Q: The target is a type II toxin-antitoxin system VapC family toxin from Cyanophyceae.

Target sequence: MVIHPTFTNDAEKAKLIEMTKDAIVVAPASIDWEVGNAFSAMLKRSRIDLQQAIEAIEVYQEIPLEIVEIDLKEAVRLAAKFNIYAYDAYILQCAIEHRLPLISLDKNLVEIAKREGIQVIEVEPS

Starting binder: MRRRKRRSRKFSFSSLILLAEVFSEIGVAVNLKGVTPELEKELKKKAREFLKELESEGLSSKQKSTFIILLILFFIQREKQ

Structure prediction before any mutation:
Amino acid sequence: MVIHPTFTNDAEKAKLIEMTKDAIVVAPASIDWEVGNAFSAMLKRSRIDLQQAIEAIEVYQEIPLEIVEIDLKEAVRLAAKFNIYAYDAYILQCAIEHRLPLISLDKNLVEIAKREGIQVIEVEPS
Amino acid sequence: MRRRKRRSRKFSFSSLILLAEVFSEIGVAVNLKGVTPELEKELKKKAREFLKELESEGLSSKQKSTFIILLILFFIQREKQ
Repeated sequence: MVIHPTFTNDAEKAKLIEMTKDAIVVAPASIDWEVGNAFSAMLKRSRIDLQQAIEAIEVYQEIPLEIVEIDLKEAVRLAAKFNIYAYDAYILQCAIEHRLPLISLDKNLVEIAKREGIQVIEVEPS
Repeated sequence: MRRRKRRSRKFSFSSLILLAEVFSEIGVAVNLKGVTPELEKELKKKAREFLKELESEGLSSKQKSTFIILLILFFIQREKQ
């Protein structure tokens, strides 16, 4: 099955392209390893087969990413302060250190981000 | 023969859903650079439209939300290539 986004009429598409021309997703350097680890876990539990994983990885690889470094000590301080793990702490530190807005649908992470003064773009109203 | 980014390519729905599941497991958050207030408003609008269209697919609420964010970012960024 193939999905075509429903918002892509010609005029709307042109406007969206212009609005996004300078936007890019920013991720900590660990993102490839987090993605790979998730796929390997799915393979180990037989949730997917290898061909499914490869096709989804090809989709992932189409996403242009700006990879940045984070201060690990500060990320760990955030994890301890808010009792969160791994990628969530790295994403928060990335937003703080590089002065970036964060998009998240995780209400707990959004609340933490707001307390830390991070600009949050909420996709689902809570 | 190697597949190329610039070829017209249609991604299967199952691959998009699987990627959304992966991002749900590692986290549902992304950082953005270069987001104007106008783009923020449009992202929110498009995410809601996508969620409405996908309600019949039997996805969890978290999967739907992650999927919408990824679709918006992925297709917008791909159009800039």

A: All the structures and binding effects here are computed rather than measured.

Q: Binder Phe13 touches target Met1 and Ile3, and binder Lys46 forms a salt bridge with target Glu12. If we make F13Q/K46R, do we lose predicted affinity?

A: No, it holds, and the starting design remains the current lead. Gln13 has no steady contact, while Arg46 keeps the bridge and packs against target Leu16. The two changes may offset each other, or neither may matter much.

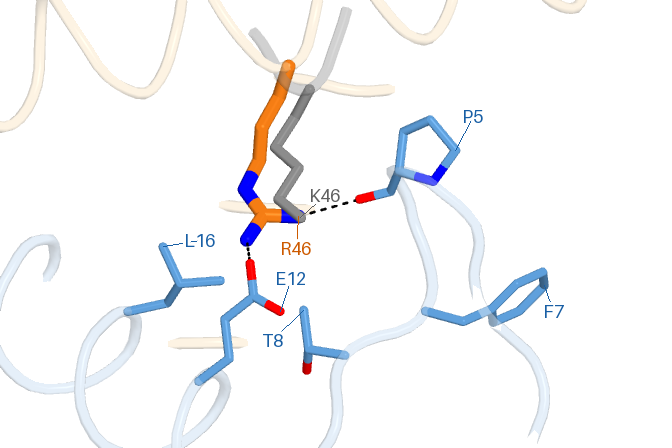
K46R near target Glu12 and Leu16, with the old side chain gray, the new one orange and target residues blue. Here and below, any dashes link polar atoms that lie close in one sampled model; only those that persist from model to model count as bonds in the text.

Q: Binder loop residue Val28 rests on target Leu105, and Ser61 has no steady contact. Is V28I/S61E a predicted upgrade?

A: Yes, and it becomes the current lead. Ile28 packs against target Ile31, Glu61 grazes target Pro125, and binder Ala29 gains contacts with target Tyr87 and Ile91. The larger hydrophobic side chain may seat the loop better, though neither change is tested alone.

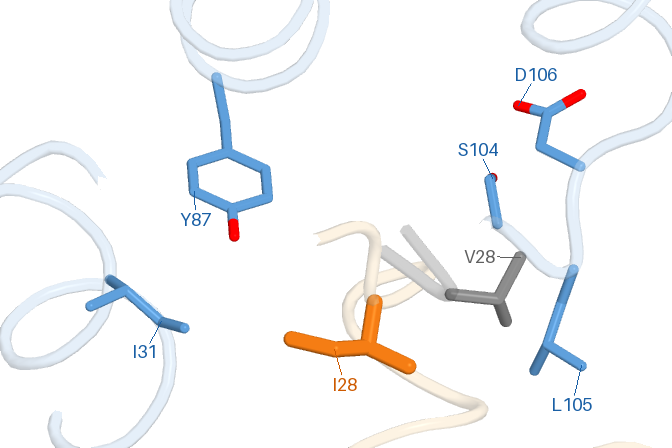
V28I among target Ile31, Tyr87 and Leu105.

Q: Ile76, in the binder's third helix, lies against target Ala23 and Ile24. Tighter or looser after I76T?

A: Looser, by prediction, so it is dropped. Thr76 only brushes target Ala23 and Val25. A smaller, polar side chain probably covers this hydrophobic patch less well.

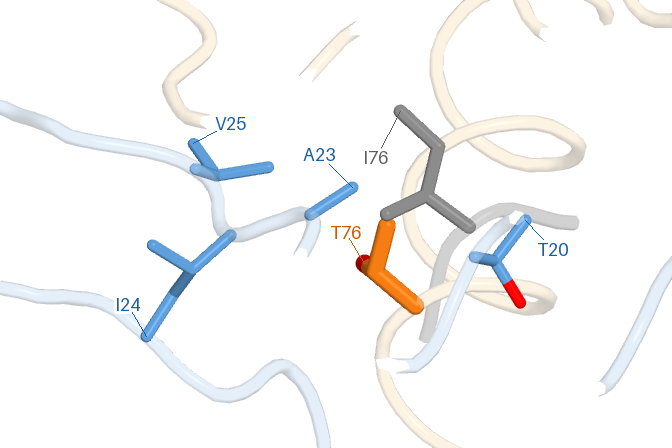
I76T beside target Ala23, Ile24 and Val25.

Q: Binder strand residue Asn31 pairs its backbone with target Val26, touches Cys94 and Leu100, and hydrogen-bonds to the backbone of Ile91. How does N31A rate?

A: Beneficial, most likely, and it joins the current lead. Ala31 keeps the backbone pairing and the packing on target Val26 and Leu100. A methyl group may suit these nonpolar surroundings better than an amide, which is costly to bury.

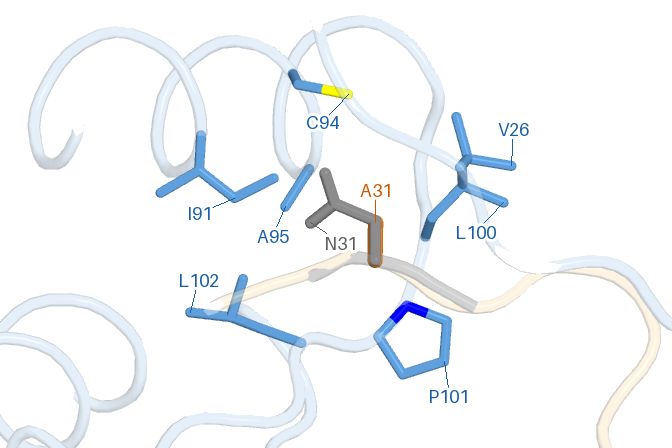
N31A among target Val26, Ile91, Cys94 and Leu100.

Q: In the binder's third helix, Leu73 touches target Val25 and Ile63, while Arg78 has no steady partner. Does L73A/R78I cost affinity?

A: Yes, predicted affinity falls, and both are discarded. Ile78 reaches target Pro5, but Ala73 loses target Val25. Lost hydrophobic bulk at 73 is a plausible cause, though the changes aren't separated.

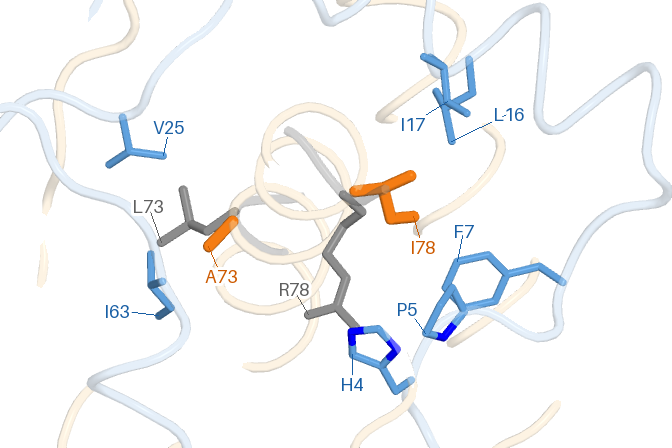
R78I and L73A with target Pro5, Val25 and Ile63.

Q: Binder Arg3 has no steady contact. Binder Lys33 pairs its backbone with target Ile24, packs on Val26 and Leu100, and forms a salt bridge with Glu66. Is R3M/K33L an upgrade?

A: No, it's a predicted sideways move and isn't kept. Met3 finds no partner, and Leu33 retains target Ile24 and Leu100 but loses Val26 and Glu66. That salt bridge seems dispensable.

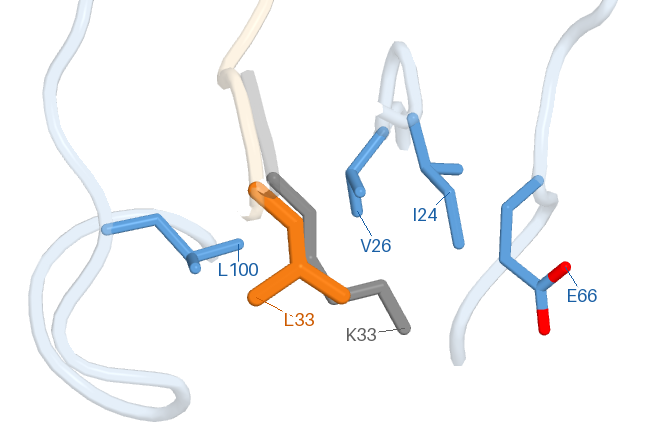
K33L near target Ile24, Val26, Glu66 and Leu100.

Q: Binder Glu61 and Lys64 both just graze target Pro125. Tighter or looser with E61L/K64P?

A: The prediction is looser, so the current lead stands. Neither new residue has a steady contact, and binder Ile69 and Phe74 lose some packing. Proline lacks a backbone NH and may distort the third helix, though Leu61 could contribute.

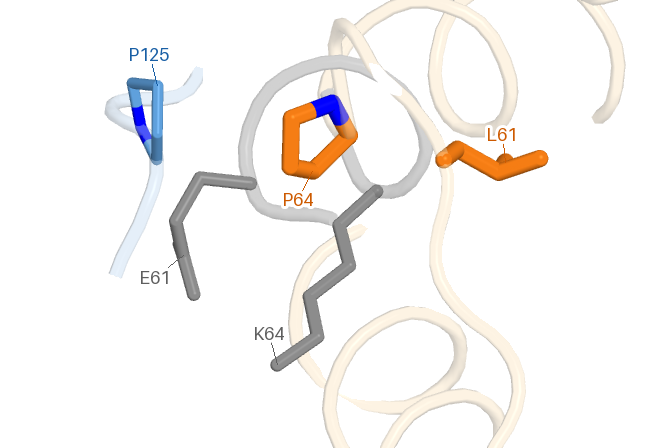
K64P and E61L near target Pro125.

Q: Binder strand residue Ala29 makes a backbone hydrogen bond to target Tyr87 and packs against Ile91 and Ser104. What's the rating for A29S?

A: Harmful, most likely, and it is set aside. Ser29 keeps those contacts and adds a hydrogen bond to target Ser104, but binder Ile28 and Ile69 lose their contacts with that residue. The hydroxyl may disturb a snug fit.

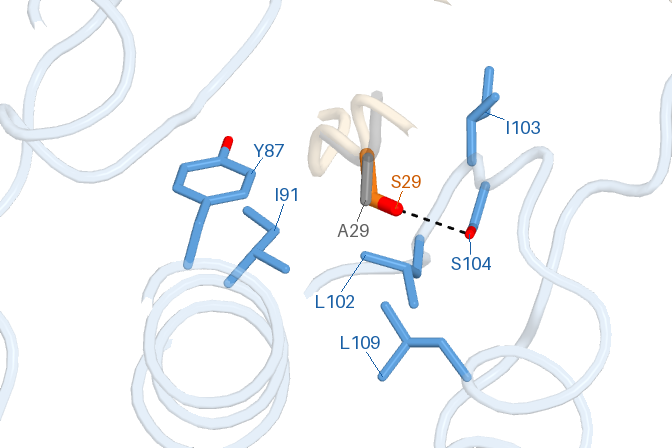
A29S among target Tyr87, Ile91 and Ser104.

Q: Binder Gly27 brushes target Ser104, binder Ser65 brushes target Leu105, Val123 and Pro125, and binder Glu79 brushes target Ile17. Do we lose affinity with G27K/S65E/E79L?

A: No, the predicted gain is large, and all three enter the current lead. Leu79 packs against target Pro5, Phe7, Leu16 and Thr20, Lys27 meets target Asp106, and Glu65 stays peripheral, near target Lys107. Replacing a charge with leucine in a hydrophobic patch is an appealing explanation, but the other two bring complementary charges and may share the credit.

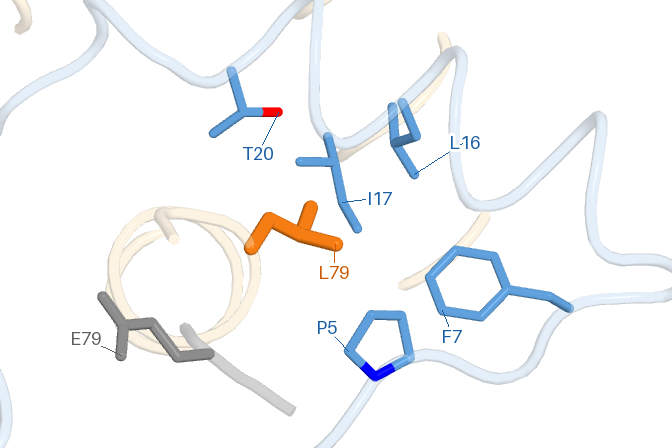
E79L among target Pro5, Phe7, Leu16 and Thr20, with the old binder laid onto the new pose.

Q: Binder Ala29 still sits by target Tyr87, Ile91 and Ser104, and binder Lys33 by target Ile24, Val26, Glu66 and Leu100. Is A29S/K33R an upgrade?

A: No, it's a large predicted downgrade, and neither stays. Ser29 again bonds to target Ser104 while binder Ile28 loses its bond there. Arg33 keeps the salt bridge but loses target Val26. Serine was unfavorable alone, and arginine may add to the cost.

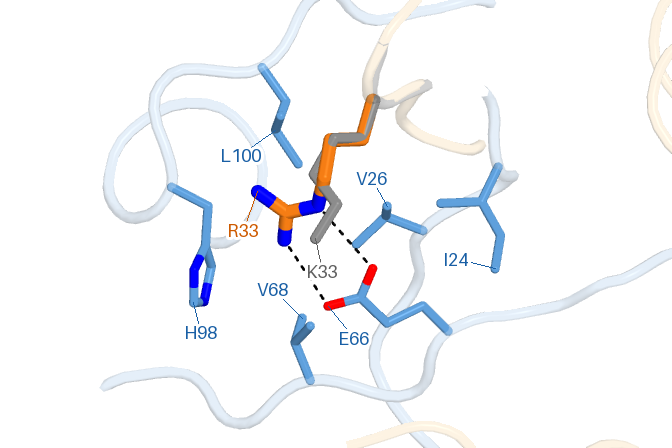
K33R near target Ile24, Val26, Glu66 and Leu100.

Q: Binder Met1 has no steady contact, and binder Ile69 packs against target Ile103, Ser104, Leu105 and Val123. Tighter or looser after M1Q/I69L?

A: Neither, really, by prediction, so the current lead stays. Gln1 skims target Leu65 and Glu66, and Leu69 keeps the same partners, suggesting either isomer fits. Binder Ile28 loses its bond to target Ser104 here too, so that loss alone can't explain earlier setbacks.

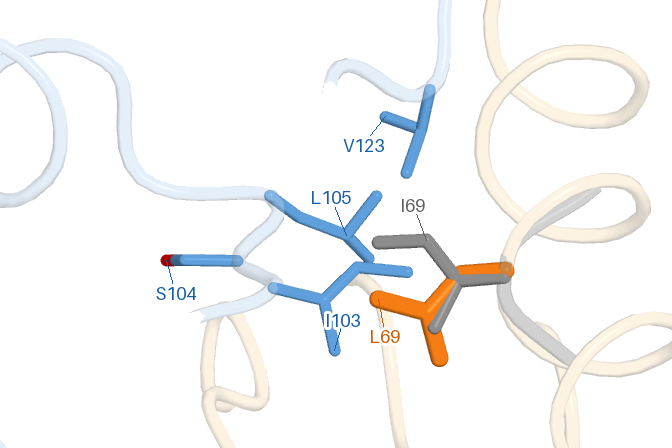
I69L against target Ile103, Ser104, Leu105 and Val123.

Q: Binder Glu21 touches target Met42 and forms a salt bridge with Arg47. Binder Ile28 contacts target Ile31, Ser104 and Leu105, and binder Lys33 has the same partners as before. How does E21K/I28V/K33R rate?

A: Very harmful, most likely, and the set is dropped. Lys21 has no steady contact, Val28 trades target Ser104 and Leu105 for Val35, and Arg33 again loses target Val26. Reversing a charge beside target Arg47 is a natural suspect, but this step doesn't isolate it.

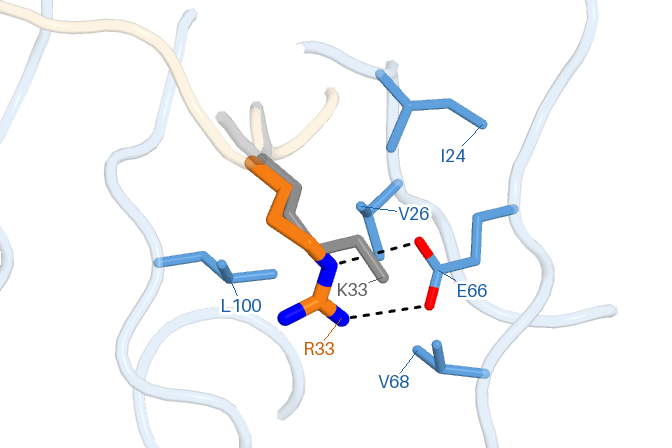
K33R with target Ile24, Val26, Glu66 and Leu100.

Q: Glu25, in the binder's first helix, forms a salt bridge with target Arg45. If we make E25Q, does affinity drop?

A: Yes, predicted affinity falls sharply, so glutamate stays. Gln25 loses the bridge and only grazes target Met42. Since the side chains are similar in size, the negative charge is probably what matters.

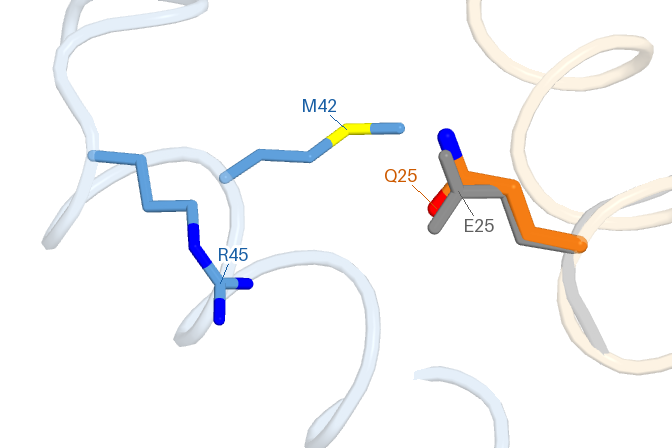
E25Q beside target Met42 and Arg45.

Q: With binder Glu25 still paired to target Arg45, is E25W an upgrade?

A: No, it's a predicted downgrade, though milder than glutamine, and isn't kept. Trp25 packs against target Ala38, Ala41, Met42 and Arg45. That packing seems to repay only part of the lost salt bridge.

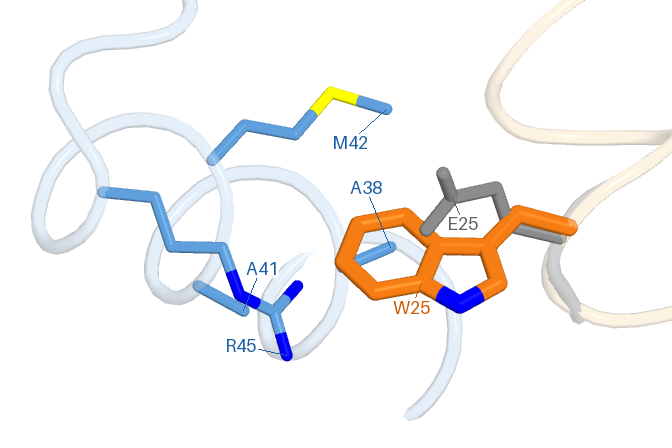
E25W against target Ala38, Ala41, Met42 and Arg45.

Q: Binder Leu18 packs against target Phe39, Met42, Ile48, Gln52 and Ala56. Binder Arg78 now touches target His4, bonds to the backbone of Ile3 and forms a salt bridge with Glu62. Tighter or looser with L18I/R78K?

A: Predicted binding is about the same, and the current lead holds. Ile18 loses target Phe39 and Met42, and Lys78 only brushes target Ile3. The contacts don't explain why this costs so little.

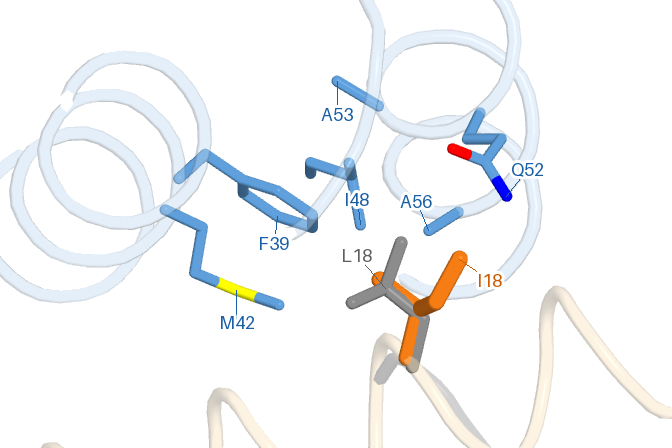
L18I among target Phe39, Met42, Ile48, Gln52 and Ala56.

Q: Thr66, in the binder's third helix, rests on target Leu105. What's the rating for T66G?

A: Neutral, most likely, and it isn't carried forward. Gly66 only skims target Leu105, so the threonine's packing probably adds little.

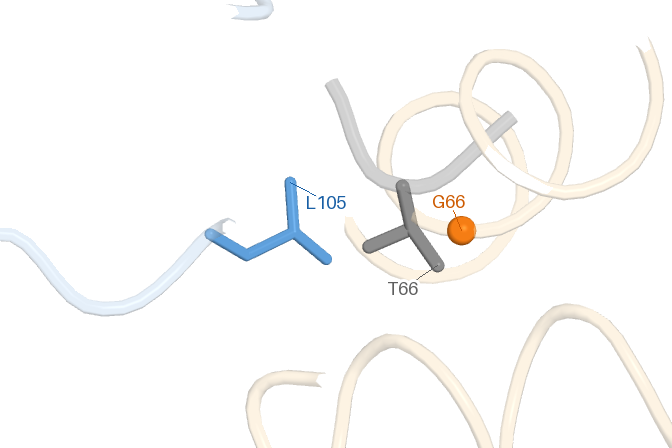
T66G near target Leu105.

Q: Which design comes out best overall?

A: The one carrying G27K/V28I/N31A/S61E/S65E/E79L, predicted to bind far better than the start.

Final binder: MRRRKRRSRKFSFSSLILLAEVFSEIKIAVALKGVTPELEKELKKKAREFLKELESEGLSEKQKETFIILLILFFIQRLKQ

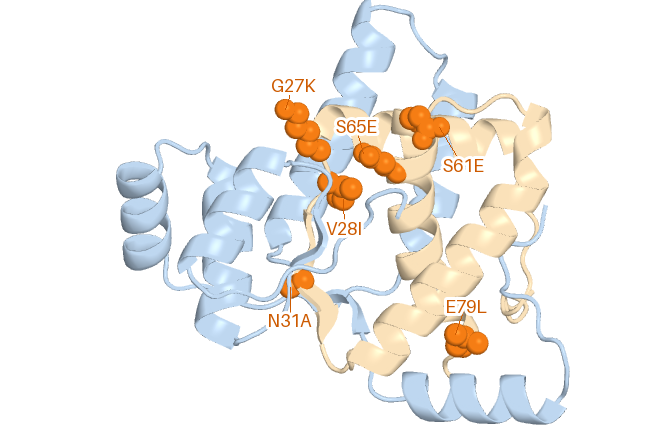
The whole final complex, with the target pale blue, the binder pale orange and side chains that differ from the start as orange spheres.

Q: What does this target want from a binder?

A: The predictions favor a binder strand, residues 29 to 33, paired by its backbone with target Ile24, Val26, Pro101 and Ile103. Small, nonpolar alanine suits positions 29 and 31, and isoleucine at 28 features in an improved design.

In the binder's first helix, Leu18, Leu19, Val22 and Phe23 cover the hydrophobic face around target Val35, Phe39 and Tyr60. A negative charge at 25, facing target Arg45, has the clearest support, and probably one at 21, facing target Arg47, helps too. The third helix appears to want sizable hydrophobic side chains at 69, 73, 76 and 79.

The predictions disfavor serine at 29, threonine at 76 and losing the charge at 25, even for added packing. Proline at 64 and arginine at 33 also look risky, though each appears only alongside other changes.